The target is a bacterial cytotoxic translational repressor.

Target sequence: MKILIIERTDKFKIEYKKLPENIKKAFKIQFTKFIDHPYAEFHPSLRVKRIQGTTNVFEMTITMGIRMTWQYIEDGILLRNIGKHDKALNNP

Starting minibinder sequence: GIREAYEAADEAFDRLVEAVKDAESTDEIIRKGLVSMTFLALEMDEADLSDRDALEVLAYLGDRILERLGVRLRAEKTPDRAIFRYLR

However plausible they look, the structures and binding effects described here are all computed predictions, not measurements.

## Variant 1: A41Q/D45E

Problem: Is A41Q/D45E expected to enhance or reduce the starting design's affinity?

Solution: It is expected to enhance it greatly. Both edits sit on the binder's second helix. Ala41 only grazes target Arg8, whereas the longer, polar Gln41 hydrogen-bonds to it. Glu45 keeps the salt bridge that Asp45 makes with the same arginine, but leaves target Lys13. Elsewhere, binder Arg31 gains contacts with target Ile3, Ile35 and Pro38, while some packing against target Phe27 and Phe31 is lost. The edits arrive together, so neither can claim the credit. Both carry forward in the best design so far, the incumbent.

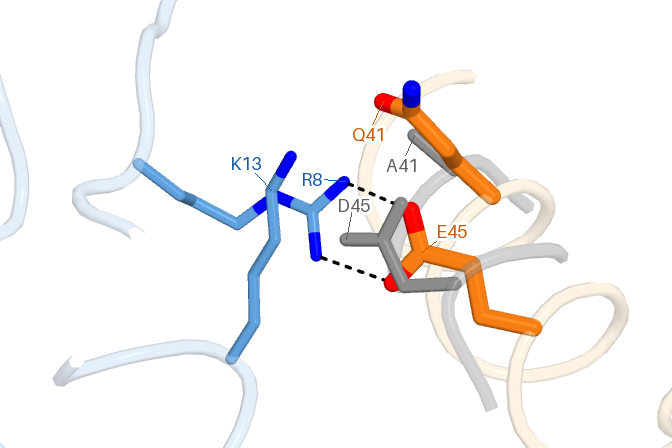
A41Q/D45E beside target Arg8 and Lys13, with old side chains in gray, new ones in orange and target residues in blue. Dashes in these pictures mark polar contacts in a single prediction; the discussion ignores those that don't recur across predictions.

## Variant 2: E76K

Problem: Is the E76K variant a predicted improvement over the incumbent for binding the target?

Solution: No, it's on par. Position 76 lies on the binder's first strand, where neither glutamate nor lysine keeps in contact with the target. That probably explains why even a charge reversal matters so little. The incumbent stays.

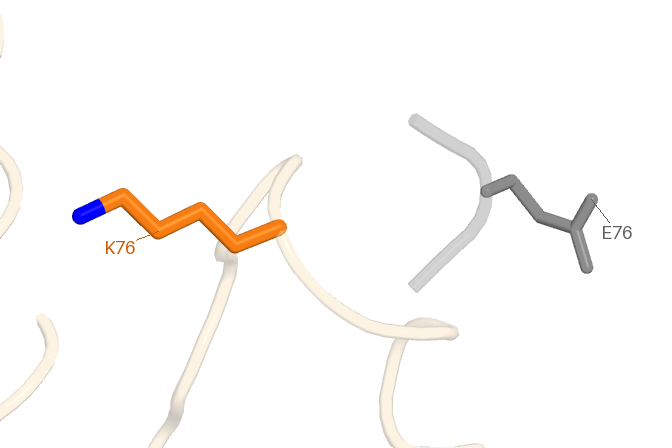
E76K, with the old binder overlaid on the new pose and no target residue near enough to draw.

## Variant 3: L42Y

Problem: Should the L42Y variant be considered a downgrade from the incumbent?

Solution: Yes, it is a predicted downgrade. On the binder's second helix, Leu42 rests against target Arg8 and Tyr16. Tyrosine keeps both and also reaches target Phe27, but touching more does not mean fitting better. A rigid aromatic ring may suit this space less well than a smaller, branched side chain. Leu42 stays.

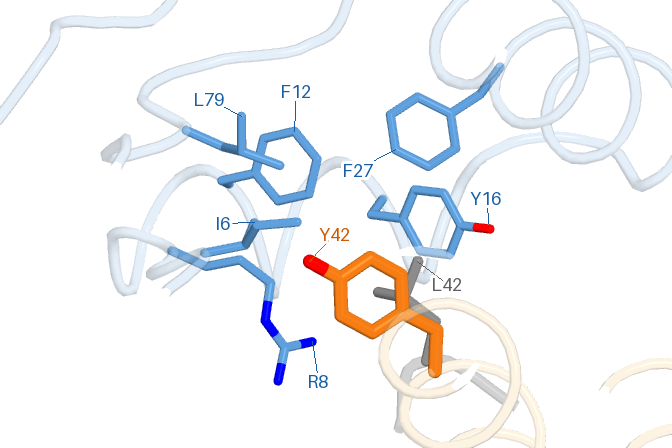
L42Y among target Ile6, Arg8, Phe12, Tyr16, Phe27 and Leu79.

## Variant 4: F39Y

Problem: Is F39Y expected to be affinity-enhancing or affinity-reducing?

Solution: It is expected to be neither. Binder Phe39, also on the second helix, lies against target Phe27, Lys28 and Phe31. Tyrosine preserves that packing and adds hydrogen bonds to the target's Thr32 side chain and the backbone of Lys28 and Thr32. These bonds may only repay the cost of taking the hydroxyl out of water. The edit is dropped.

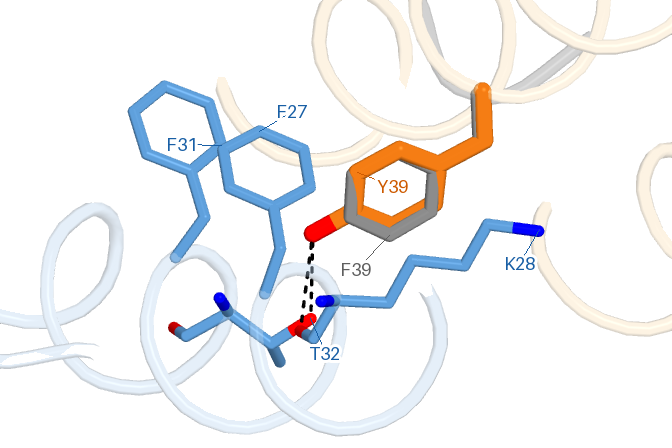
F39Y with target Phe27, Lys28, Phe31 and Thr32.

## Variant 5: T38L/F39W

Problem: Does T38L/F39W improve on the incumbent's predicted binding?

Solution: No, it comes out about level. Binder Thr38 only brushes target Ile6, while the more hydrophobic Leu38 reaches target Arg8 and Phe31. Next along the helix, Trp39 covers the same target residues as Phe39. The added bulk brings no net benefit, though opposing effects could be hidden within the pair. Neither edit is kept.

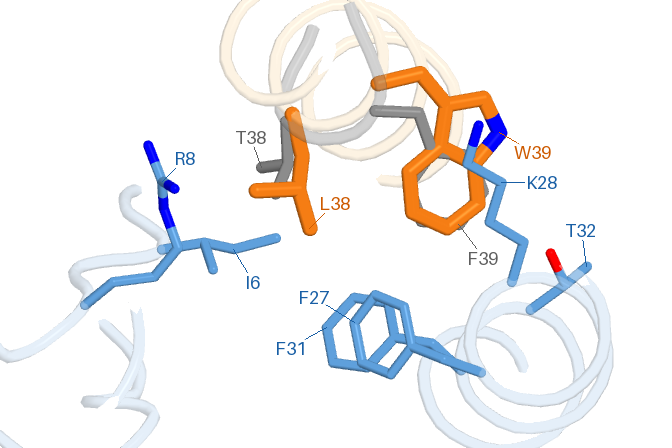
T38L/F39W with target Ile6, Arg8, Phe27, Lys28, Phe31 and Thr32.

## Variant 6: D53N

Problem: We would like to know whether D53N counts as a downgrade from the incumbent.

Solution: No, it is predicted to be a large upgrade. Position 53 sits on the binder's third helix and has no lasting target contact before or after. The pose shifts, however. Binder Lys32 and Asp48 form salt bridges with target Asp36 and Lys17, respectively, and binder Glu46 settles against target Lys24. Removing a negative charge may help indirectly through this new seating, though the contacts do not show why it happens. D53N joins A41Q/D45E in the incumbent.

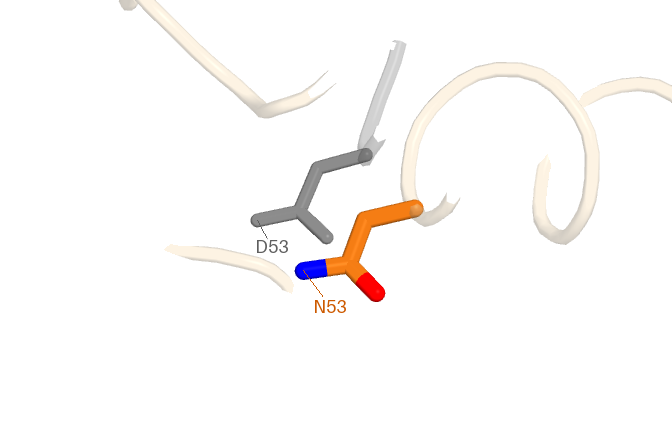
D53N, with the old binder overlaid on the new pose and no target residue within drawing range.

## Variant 7: D27V

Problem: Should we expect D27V to raise or lower affinity?

Solution: We should expect it to lower affinity. Early in the binder's second helix, Asp27 has only glancing contact with target Lys2. Valine sits against that lysine but cannot complement its positive charge. Several contacts appear elsewhere, while the salt bridge from binder Lys32 to target Asp36 disappears. Poorer charge pairing may outweigh the new packing. Asp27 stays.

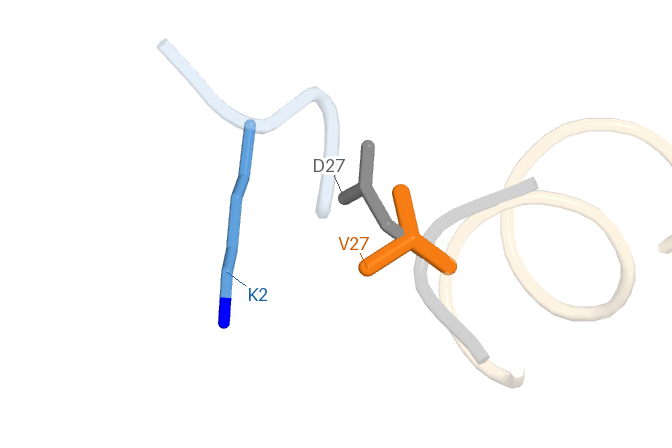
D27V beside target Lys2.

## Variant 8: F39Y

Problem: With D53N now in place, is F39Y a predicted improvement over the incumbent?

Solution: No, it's on par again. Binder Tyr39 retains phenylalanine's packing and once more hydrogen-bonds to target Lys28 and Thr32. The repeat suggests that this patch accepts a hydroxyl without rewarding it. The incumbent keeps Phe39.

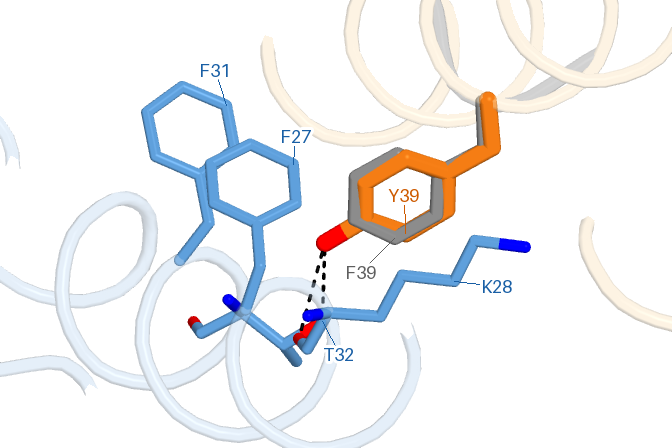
F39Y against target Phe27, Lys28, Phe31 and Thr32.

## Variant 9: F39N/E43S

Problem: Should F39N/E43S be regarded as a downgrade from the incumbent?

Solution: Yes, the prediction is a steep downgrade. The binder's small, polar Asn39 still meets target Lys28 but loses the rings of target Phe27 and Phe31. One helical turn away, Ser43 gives up Glu43's salt bridge to that lysine. Binder Arg31 and Lys32 lose contacts too. Lost hydrophobic cover and lost charge pairing could both contribute, and this variant cannot separate them. Both edits are discarded.

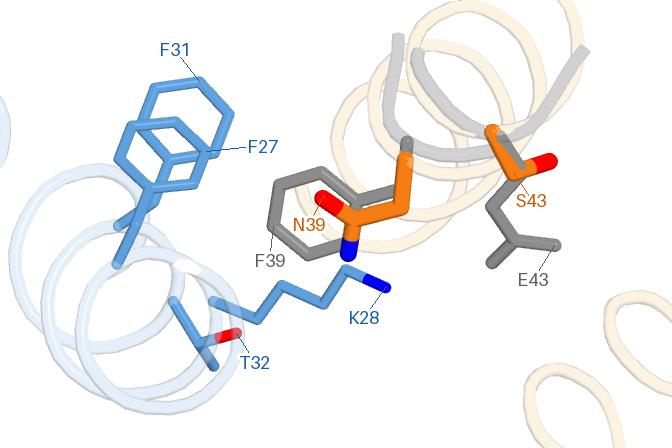
F39N/E43S with target Phe27, Lys28, Phe31 and Thr32.

## Variant 10: L34I/E43D

Problem: Is L34I/E43D expected to strengthen or weaken binding?

Solution: It is expected to weaken it. Leu34, on the binder's second helix, nestles against target Ile3, Leu4 and Ile6. Isoleucine branches closer to the backbone and loses Ile3. Binder Asp43 keeps the salt bridge to target Lys28, but with a shorter reach than glutamate. Both edits preserve chemical character, which suggests that shape or length matters at one or both positions. Neither is adopted.

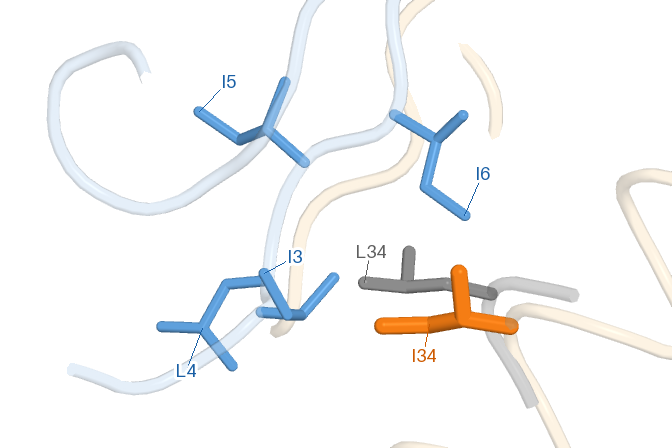
L34I beside target Ile3, Leu4, Ile5 and Ile6.

## Variant 11: F39N/L87V

Problem: Is F39N/L87V an improvement over the incumbent in modelled binding?

Solution: No, it's a big step backward. Binder Asn39 again loses target Phe27 and Phe31, while position 87, in a binder loop, has no stable target contact as leucine or valine. F39N is not tested alone, but it is common to this variant and F39N/E43S, making the lost hydrophobic contact the likeliest cause. The incumbent is unchanged.

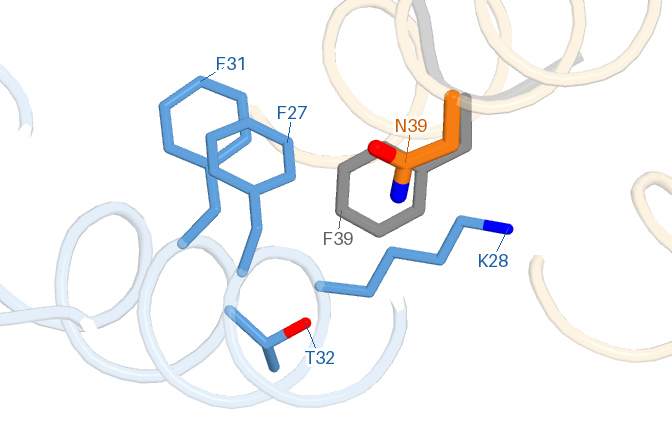
F39N with target Phe27, Lys28, Phe31 and Thr32.

## Variant 12: L42F

Problem: We would like to know whether L42F is a downgrade from the incumbent.

Solution: Yes, it is computed to be one. Binder Phe42 keeps leucine's contacts with target Arg8 and Tyr16 and adds target Phe12 and Phe27, so the contacts alone do not explain the decline. Since tyrosine also fares worse here, the shared ring is a more likely problem than tyrosine's hydroxyl. Leu42 remains.

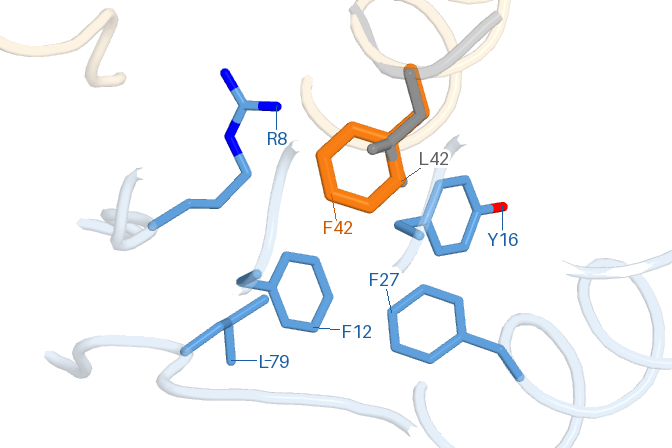
L42F among target Arg8, Phe12, Tyr16, Phe27 and Leu79.

## Variant 13: D48E

Problem: Is D48E expected to enhance affinity or reduce it?

Solution: It is expected to do neither. Asp48, in a binder loop, forms a salt bridge with target Lys17, while the longer Glu48 hardly meets that lysine. This particular bridge seems dispensable, at least while a negative charge remains nearby. The edit is not carried forward.

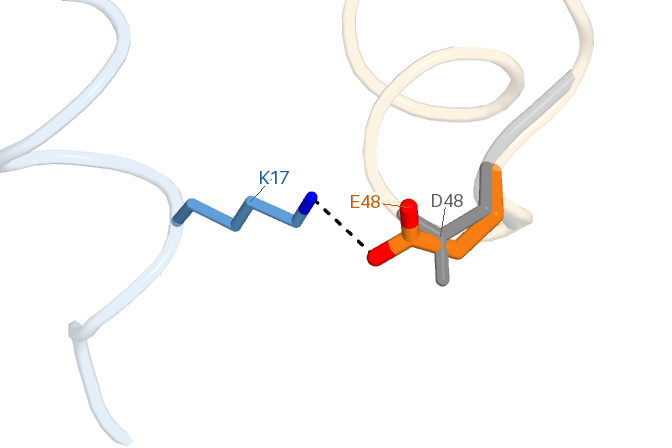
D48E beside target Lys17.

## Variant 14: L87I

Problem: Is the L87I variant predicted to bind better than the incumbent?

Solution: No, about equally well. Neither side chain holds a target contact from this binder loop. Nearby, binder Phe84 gains a backbone hydrogen bond with target Ile6, without an evident benefit. Leu87 stays.

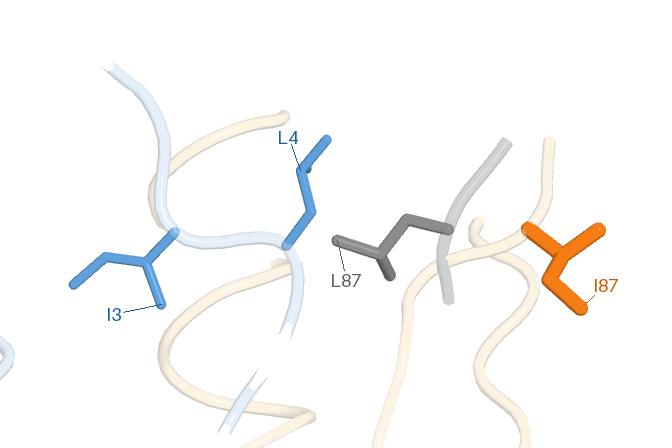
L87I with target Ile3 and Leu4.

## Variant 15: R81K

Problem: Should R81K be considered a downgrade from the incumbent?

Solution: No, the prediction is essentially a lateral move. On the binder's second strand, Arg81 lies along target Glu7 and forms a salt bridge with it. Lysine does both as well, suggesting that either long, positive side chain will serve. The incumbent retains Arg81.

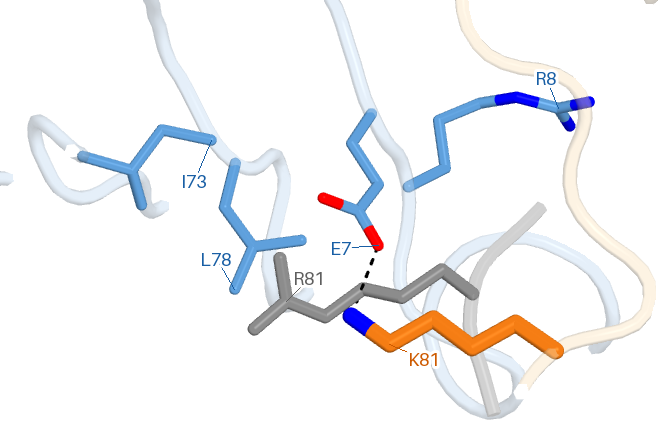
R81K with target Glu7, Arg8, Ile73 and Leu78.

## Variant 16: Q41W

Problem: Is Q41W expected to be affinity-enhancing or affinity-reducing?

Solution: It is expected to be enhancing. Binder Trp41 gives up glutamine's hydrogen bond to target Arg8 and only skims that residue, so its own contacts do not explain the gain. Along the same helix, binder Asp27, Ile30 and Leu42 gain packing against target Lys2, Leu4 and Phe12, respectively, while a few other contacts lapse. The bulky ring may help by changing how the helix sits. Trp41 replaces Gln41 in the incumbent.

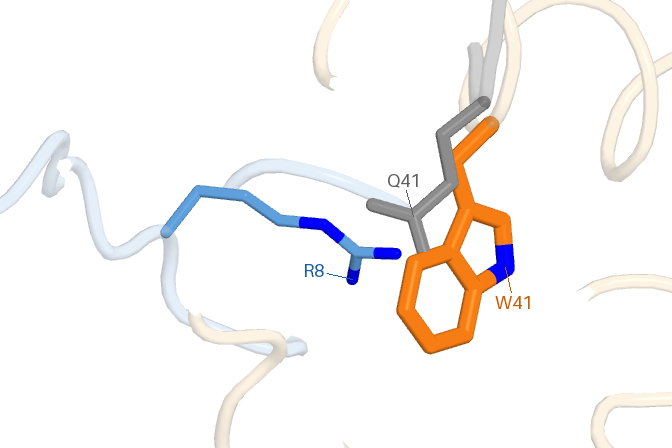
Q41W beside target Arg8.

## Variant 17: F39I

Problem: Is F39I a predicted improvement over the incumbent for binding the target?

Solution: No, it's on par. Binder Ile39 keeps target Lys28 but loses target Phe27 and Phe31, while binder Leu42 picks up Phe27 and binder Glu43 hydrogen-bonds to target Tyr16. The asparagine variants lose the same contacts at position 39 and fare far worse, so those contacts cannot be the whole story. Nonpolar character may matter more than a ring, although the accompanying edits also differ. Phe39 stays.

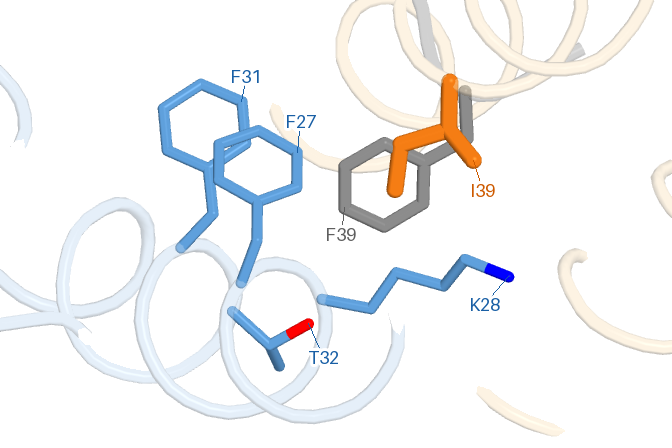
F39I with target Phe27, Lys28, Phe31 and Thr32.

## What this target wants

The best design overall is variant 16, which carries A41W/D45E/D53N relative to the start and is predicted to bind far better, with a confidently modelled interface.

Final sequence: GIREAYEAADEAFDRLVEAVKDAESTDEIIRKGLVSMTFLWLEMEEADLSDRNALEVLAYLGDRILERLGVRLRAEKTPDRAIFRYLR

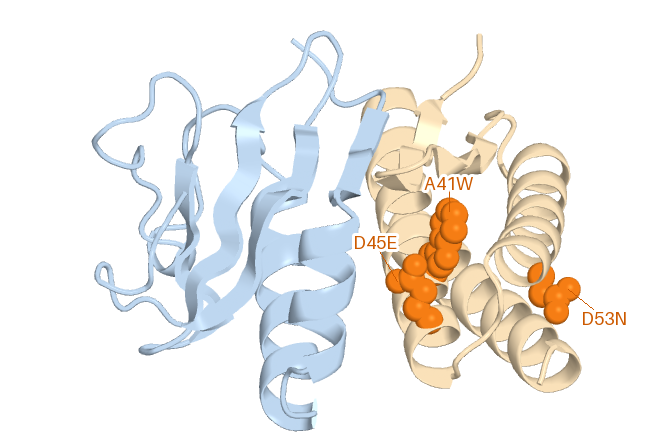
The whole final complex, with the target in pale blue, the binder in pale orange and side chains that differ from the start as orange spheres.

The predictions favor a hydrophobic face on the binder's second helix. Ile30 and Leu34 cover the target's N-terminal stretch around Leu4, Arg31 and Val35 meet target Ile35, Phe39 lies against target Phe27 and Phe31, and Leu42 fits against target Phe12 and Tyr16. Binder position 39 accepts aromatic residues or isoleucine, while position 42 prefers leucine to either ring tried. Alongside the helix, binder Asp80, Ala82, Phe84 and Tyr86 pair backbone to backbone with target Asp10, Arg8, Ile6 and Leu4.

Around that core, the favored design matches charges. Its acidic Asp27, Glu45, Glu46 and Asp48 face target Lys2, Arg8, Lys24 and Lys17, and its basic Lys32, Lys77 and Arg81 face target Asp36, Asp10 and Glu7. The predictions also favor tryptophan at binder position 41 and neutral asparagine at 53, apparently for indirect reasons.

The binder edits to avoid, on these predictions, are phenylalanine or tyrosine at 42, valine at 27, the L34I/E43D pair and, most likely, a small polar residue such as asparagine at 39.